Researcher: Which surface of the target does this antibody Fv cover?

Modeller: It covers a loop, the helix that follows it and the neighbouring strands of the copper chaperone CopZ from Ornithinibacillus. Every structure and outcome here is computed, not measured.

Researcher: The target sequence is: MEQTISLEIKGMHCPNCPAKIERSLTKLDGVSKVEVYYEEENGFVTFDPSKVDVVHIINRISKLGFDATTKVTNQA

The starting heavy and light variable domains are: VH: EVQLLESGPGLVKPSQTLSLTCTVSGGSISDSYYNWSWIRQHPGKGLEWIGYIDYRGSTNYNPSLKSRVAMSVDTSKNQFSLTLSSVTAADTAVYYCARGHADGHNFLIWGQGTLVTVSS VL: DIQMTQSPSSLSASVGDRVTIACRASQSVSIILNWYQQKPGKAPKLLIYAAQFLWSGVPSRFSGSGSGTDFTLTISSVRPEDFATYFCQQGYSDVLTFGQGTKVDIK

Here is the predicted structure of the unmutated complex.
Amino acid sequence: MEQTISLEIKGMHCPNCPAKIERSLTKLDGVSKVEVYYEEENGFVTFDPSKVDVVHIINRISKLGFDATTKVTNQA
Amino acid sequence: EVQLLESGPGLVKPSQTLSLTCTVSGGSISDSYYNWSWIRQHPGKGLEWIGYIDYRGSTNYNPSLKSRVAMSVDTSKNQFSLTLSSVTAADTAVYYCARGHADGHNFLIWGQGTLVTVSS
Amino acid sequence: DIQMTQSPSSLSASVGDRVTIACRASQSVSIILNWYQQKPGKAPKLLIYAAQFLWSGVPSRFSGSGSGTDFTLTISSVRPEDFATYFCQQGYSDVLTFGQGTKVDIK
């Protein structure tokens, strides 16, 4: 069963930052959709929690040099 | 439905080697999404992580047990195993196997547990 | 090793009470903090992963919060089936550790 989470993403100071994040996260097995918004400083990730942990998603963004914070999003 | 089941002797004498096997059904031990753990719970005490192994045989052991622990995986039997050498009464515990994410952060699915008593 | 300390070690509650369990890490574990429920004679069962996200099938009366060193598990209105022992567990370090457990008993 897939789950969608909302992320606050700080440190995006370049026009290509959203695309960099989206490309990196979609390479993770279990991630089906990624939407990152520059002006809103946020993103949404849809994934299978049995295959990929929220922690892995956050760490991947951090490795790219950005700071992601999670909010509870429970999509039925 | 994925299920994990521990098997092995329930009684082990001091100084001998404890050997346990976890059989995975309803899923594949070769899935790269997961690591496979052993965790134990002493009577009246908390939980202690022993180690995890992936399908390639790459291991990470609790340093407190590292000198006595070995884990292995048999993908053809869909099983992974634990040996703990030179046991004492302090090793008496319920032993659980568990599946976690490949990153090694958690324990998603647990077996029912098996009691191993170390006694003369 | 990162030490995980739960408080209280035990508590008594009546059905319908709000129950709060704290977990403190000896150093930051970011959000890499999980909560498990264990009933007598049973294996632990995952409730919450990554500090705040409910695992599949976990009732919404359970919630988790916190980051860094201080974490909380809350049961908004405790039910008879919630009387159990709860463990926190950090996955931040290469050595995974659990809290000592919190037993929730009926009053």

Numbering runs sequentially along each chain, and binder residues are marked heavy or light. Does light I32T make the binder stick better?

Modeller: Yes, predicted binding improves greatly. In CDR-L1, light Ile32 rests against Val55 on the target helix, and threonine does too, so the contacts don't explain the gain. A smaller, more polar side chain may simply fit better there. This mutant becomes the reference, the best design so far, on which further substitutions are made.

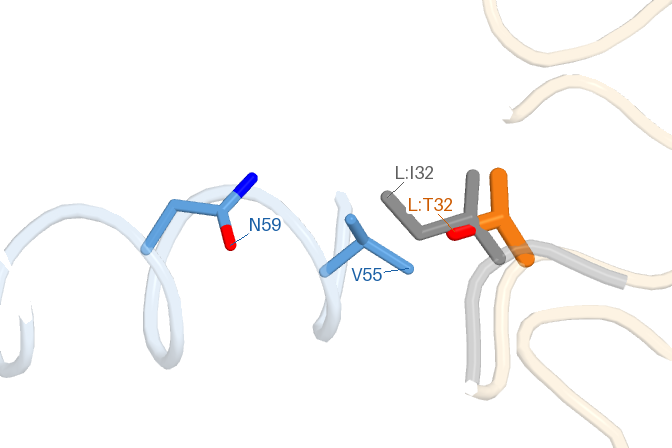
Light I32T beside target Val55 and Asn59, with the old side chain gray, the new one orange and target residues blue. Here and below, any dashes link polar atoms that lie close in one sampled model; a bond that most other predictions lack is treated as absent in the text.

Researcher: Is heavy Y34T with light A50Y/W55Y worse at binding than the reference?

Modeller: Yes, it is predicted to be far worse. In the reference, heavy Tyr34 hydrogen-bonds to the backbone of target Ser50, light Ala50 touches target Val54, and light Trp55 covers target Pro49 and Ser50. The mutant cannot be placed reliably, so crowding by light Tyr50 is only a possibility.

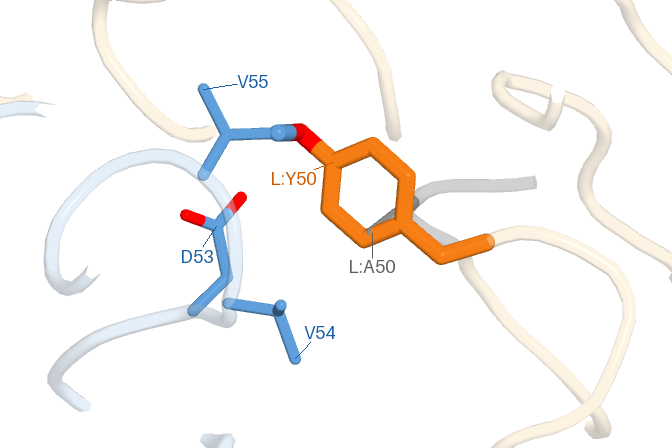
Light A50Y with target Asp53, Val54 and Val55.

Researcher: Could heavy D103H weaken the interaction?

Modeller: Yes, it is expected to. In CDR-H3, heavy Asp103 hydrogen-bonds to target His56, although it sits near the like charge of target Asp53. Histidine removes that repulsion but merely leans on His56, and heavy His105 loses touch with target Val55. In this setting, the losses seem to outweigh the relief.

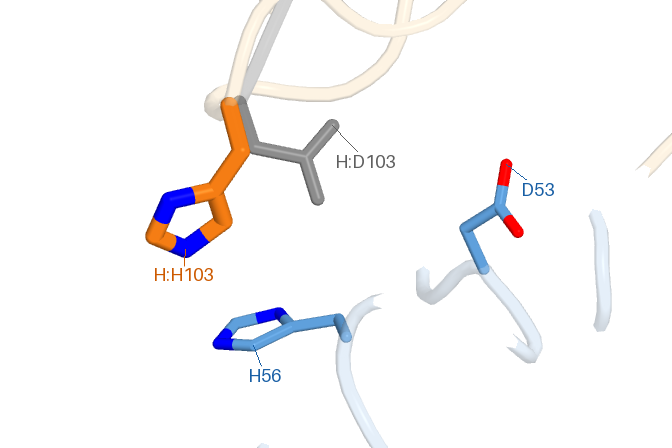
Heavy D103H with target Asp53 and His56.

Researcher: Should heavy Y34F/H101P/H105N with light Y49D go into affinity maturation?

Modeller: No, it severely undermines predicted binding, and no dependable pose emerges. Heavy His101 normally bonds to the backbone of target Pro49, while the framework residue light Tyr49 bonds to target Gln3. Both bonds are at risk, as is that of heavy Tyr34, but no single substitution can be blamed.

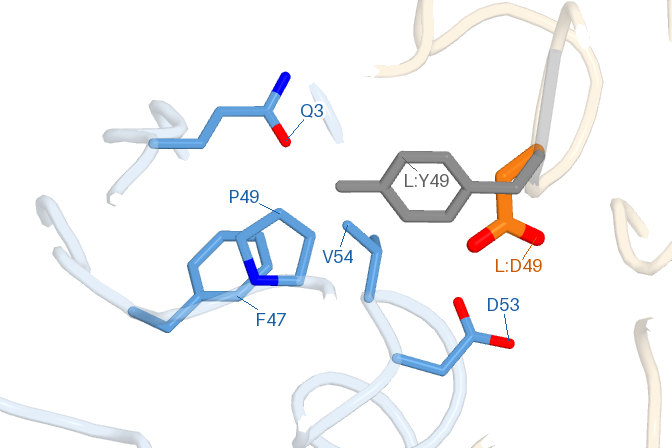
Light Y49D, laid onto the reference pose, near target Gln3, Pro49 and Val54.

Researcher: Is the effect of heavy Y34W/N106S with light I31L/F53M positive, negative or null?

Modeller: Strongly negative, by prediction. In the reference, heavy Asn106 bonds to target Asp53, light Ile31 touches target Val55, and light Phe53 lies on target Ile5, Val54 and Thr70. Flexible methionine may replace that ring poorly, but the mutant's placement is too uncertain to tell.

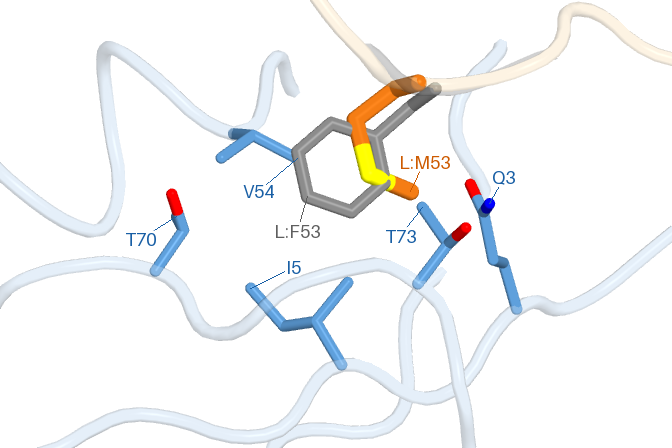
Light F53M, laid onto the reference pose, near target Ile5, Val54 and Thr70.

Researcher: Is binding lost with heavy Y33W/H101N and light Q52Y/L54F?

Modeller: Yes, modelled binding declines sharply. Heavy His101 spans target Pro49, Lys51, Val52 and Asp53, whereas asparagine keeps only Lys51. Light Tyr52 gives up glutamine's hydrogen bonds to target Thr70 and the backbone of Lys71 and Thr73. Heavy Tyr34 and His105 also lose their contacts. New bonds, from heavy Trp33 to target Asp29 and from the light Phe54 backbone to target Gln3, apparently cannot compensate.

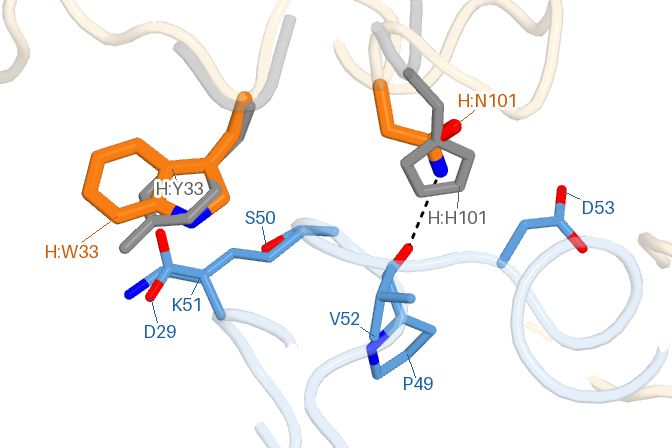
Heavy Y33W/H101N with target Asp29 and Pro49 through Asp53.

Researcher: Does heavy Y34L/H101F with light Q52H/F53T tighten the binder's hold?

Modeller: No, computed binding is much worse. The heavy substitutions remove side chains that bond to the target loop's backbone, and the light ones alter the CDR-L2 pair that meets target Thr70. Disturbing both areas may be too much, though the new contacts are unresolved.

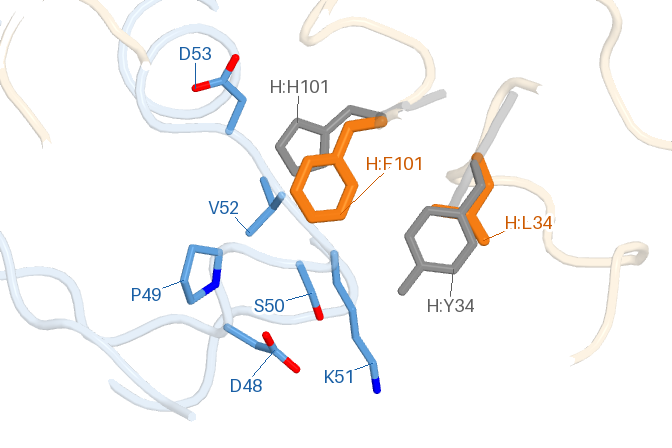
Heavy Y34L/H101F, laid onto the reference pose, along target Asp48 through Asp53.

Researcher: Does heavy Y33E/Y34T with light W55V/S56F bind less well than the reference?

Modeller: Yes, far less well in the prediction, with no trustworthy pose. Heavy Tyr33 ordinarily lies against target Asp29 and Lys51, and light Ser56 only grazes target Met1. Removing the rings of heavy Tyr33, heavy Tyr34 and light Trp55 plausibly leaves the target loop poorly covered.

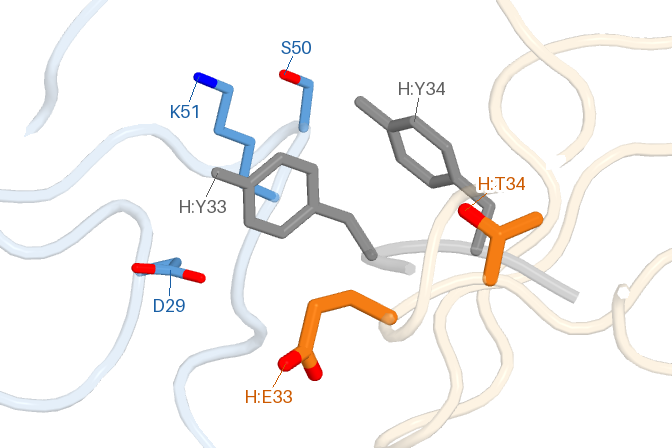
Heavy Y33E/Y34T, laid onto the reference pose, near target Asp29, Ser50 and Lys51.

Researcher: Could light F53D weaken the interaction?

Modeller: Yes, the expected weakening is large. Phenylalanine covers the mostly nonpolar patch of target Ile5, Val54 and Thr70. Where aspartate would sit is uncertain, but it offers less surface, and burying its charge there would probably cost hydration without supplying a partner.

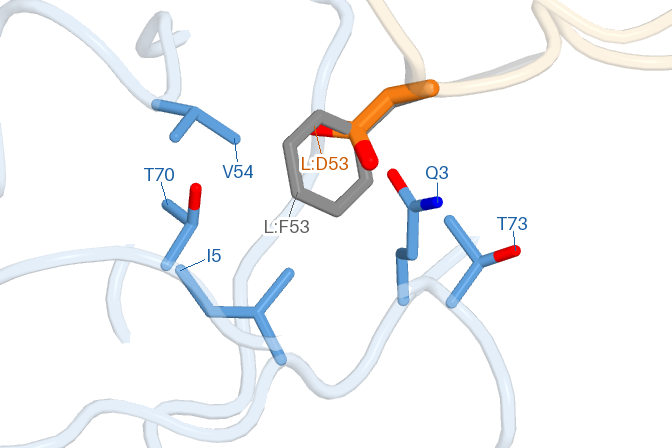
Light F53D, laid onto the reference pose, near target Ile5, Val54 and Thr70.

Researcher: Does heavy Y34R with light Y49K/F53Y/S56D belong in a maturation round?

Modeller: No, modelled binding suffers badly. Long, charged side chains replace heavy Tyr34 at target Ser50 and light Tyr49 at target Gln3, Pro49 and Val54, while light Phe53 gains a hydroxyl near nonpolar residues. Any of these could hurt, and there is no reliable structure to consult.

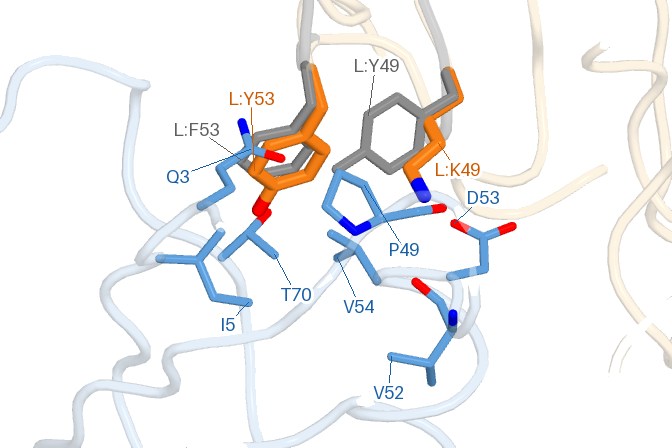
Light Y49K/F53Y, laid onto the reference pose, near target Gln3, Ile5, Pro49 and Val54.

Researcher: Is the effect of heavy Y34E/D103H with light A50D positive, negative or null?

Modeller: Positive for predicted affinity, and this becomes the reference. Light Ala50 only touches target Val54, but aspartate fits against Asp53, Val54 and Val55 and hydrogen-bonds to the backbone of both valines. Exposed amides at the start of a helix suit a carboxylate, which may offset the nearby charge of target Asp53.

Heavy His103, unfavorable alone, now contacts target Val55 and His56 and bonds to Asn59. Heavy Glu34 only brushes the target loop, and heavy Asn106 loses its bond to target Asp53. Light Asp50 is an appealing explanation, but the gain belongs to the combination.

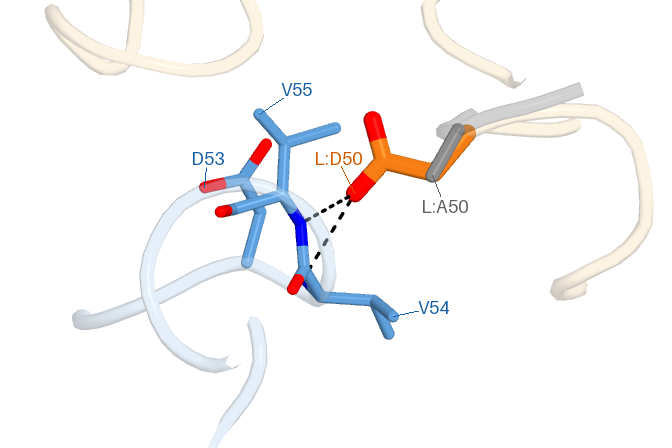
Light A50D with target Asp53, Val54 and Val55.

Researcher: Is binding lost with heavy E34Y/G100A/H101L and light S56A?

Modeller: No, predicted binding improves, so this is the new reference. Heavy Tyr34 recovers its bond to the backbone of target Ser50. Heavy Leu101 gives up histidine's bond to target Pro49 but still lies along Lys51, Val52 and Asp53, suggesting that fit can suffice there. Neither alanine makes steady target contact, and the individual contributions cannot be separated.

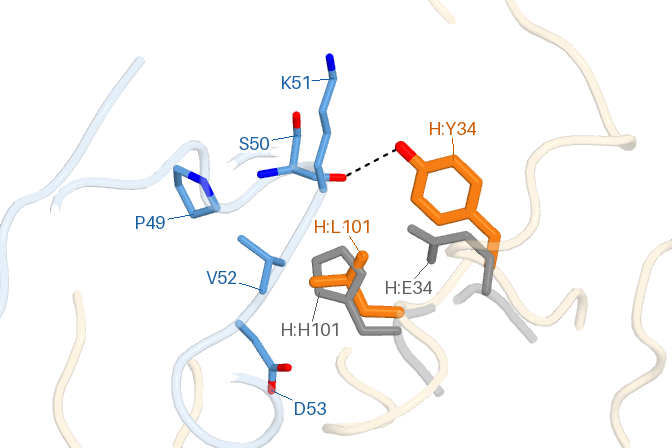
Heavy E34Y/H101L along target Pro49 through Asp53.

Researcher: Does heavy L101Q/L108Y with light I31P/Y49W make the binder stick better?

Modeller: No, it is predicted to bind much more weakly. Besides replacing heavy Leu101, it enlarges heavy Leu108 at target Ser50, puts proline beside target Val55, and removes the light Tyr49 hydroxyl near target Gln3. Poor fit is plausible, although the pose is unsettled.

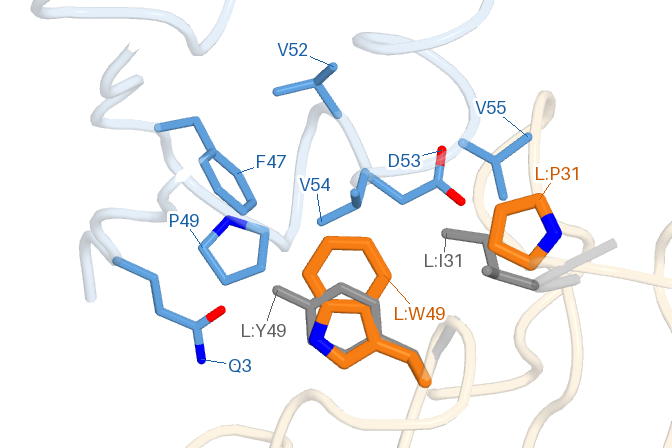
Light I31P/Y49W, laid onto the reference pose, near target Gln3, Pro49 and Val55.

Researcher: Is heavy L101I/H103V with light T32V worse than the reference?

Modeller: Yes, computed binding is far worse. Valine cannot reproduce the side-chain bond from heavy His103 to target His56. Isoleucine shifts the branch point beside the target loop, and light Val32 removes a hydroxyl beside target Val55. Without a credible pose, which change matters stays open.

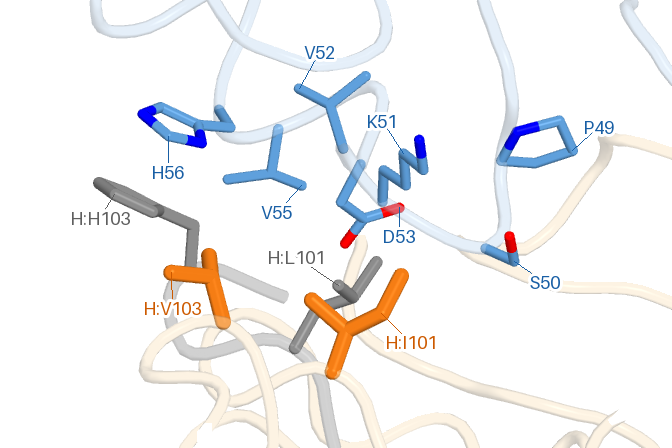
Heavy L101I/H103V with target Lys51, Val52, Asp53 and His56.

Researcher: Could light Y49S loosen the interaction?

Modeller: Yes, it is expected to weaken it greatly. Tyrosine bonds to target Gln3 and rests on Pro49 and Asp53, whereas serine makes no lasting contact. Heavy Leu108 also leaves target Ser50, and light Asp50 loses its contact with target Asp53 and its bond to Val55. The ring thus appears to support other parts of the interface too.

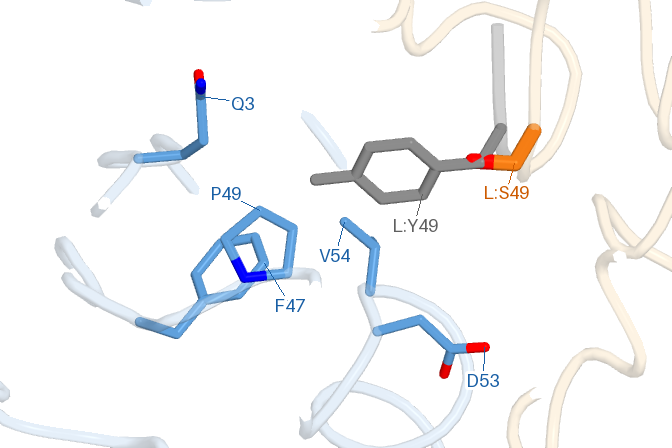
Light Y49S with target Gln3, Pro49 and Asp53.

Researcher: Should heavy L101R/G104D with light Y49F go forward into maturation?

Modeller: No, predicted binding falls steeply, and the new arrangement is uncertain. The backbone of heavy Gly104 bonds to target Asp53, so aspartate there could bring crowding and repulsion. Heavy Arg101 adds positive charge near target Lys51, and light Phe49 lacks the hydroxyl for bonding to target Gln3.

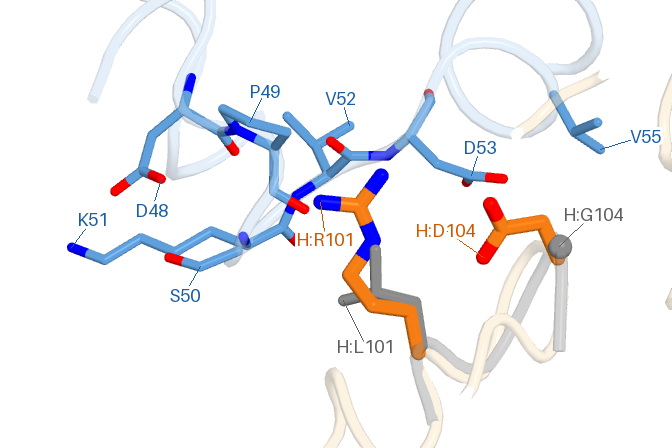
Heavy L101R/G104D, laid onto the reference pose, near target Lys51, Val52 and Asp53.

Researcher: Is the effect of heavy Y33E/G104Y with light F53V/W55N positive, negative or null?

Modeller: The modelled effect is strongly negative. Rings disappear from beside target Asp29, Ile5 and Pro49, while a bulky one replaces heavy Gly104 next to target Asp53. Lost packing and crowding are reasonable guesses, since the complex cannot be modelled with confidence.

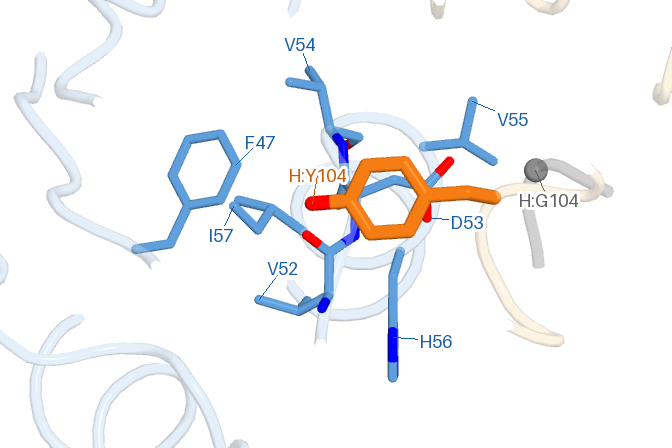
Heavy G104Y, laid onto the reference pose, near target Asp53, Val55 and His56.

Researcher: Which design comes out best overall?

Modeller: The one carrying heavy G100A/H101L/D103H and light I32T/A50D/S56A, with heavy Tyr34 restored. It is predicted to bind far better than the starting design, and its interface is modelled with confidence. Its sequence is: VH: EVQLLESGPGLVKPSQTLSLTCTVSGGSISDSYYNWSWIRQHPGKGLEWIGYIDYRGSTNYNPSLKSRVAMSVDTSKNQFSLTLSSVTAADTAVYYCARALAHGHNFLIWGQGTLVTVSS VL: DIQMTQSPSSLSASVGDRVTIACRASQSVSITLNWYQQKPGKAPKLLIYDAQFLWAGVPSRFSGSGSGTDFTLTISSVRPEDFATYFCQQGYSDVLTFGQGTKVDIK

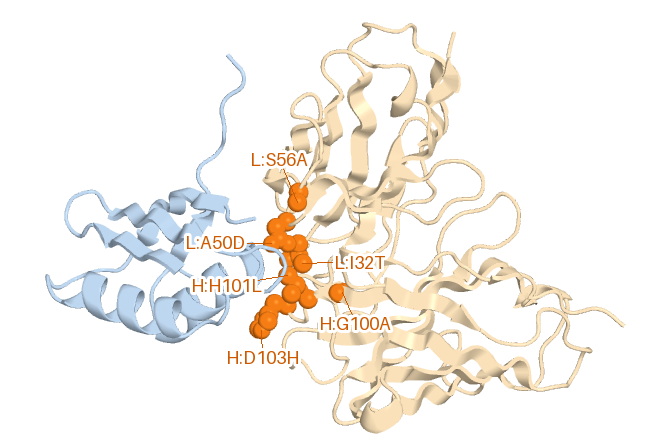
The whole final complex, with the target pale blue, the binder pale orange and side chains that differ from the start as orange spheres.

Researcher: What does this target want from a binder?

Modeller: The predictions favor aromatic cover with well-placed hydrogen bonds. Single substitutions give the clearest support to light Tyr49 at target Gln3 and Pro49, light Phe53 on target Ile5, Val54 and Thr70, and threonine over isoleucine at light position 32.

Evidence from combinations is less direct. It favors light Asp50 at the start of the target helix, light Gln52 bonding to target Thr70, and heavy Tyr33, Tyr34 and Leu101 with light Trp55 around the target loop. Heavy Gly104 offers its backbone to target Asp53. Heavy position 103 seems to need a hydrogen bond to the helix, which histidine supplies only alongside other substitutions.

The predictions argue against exchanging light Tyr49 or Phe53 for small polar or charged residues and, more tentatively, against adding a side chain at heavy Gly104 or replacing several contacting rings at once.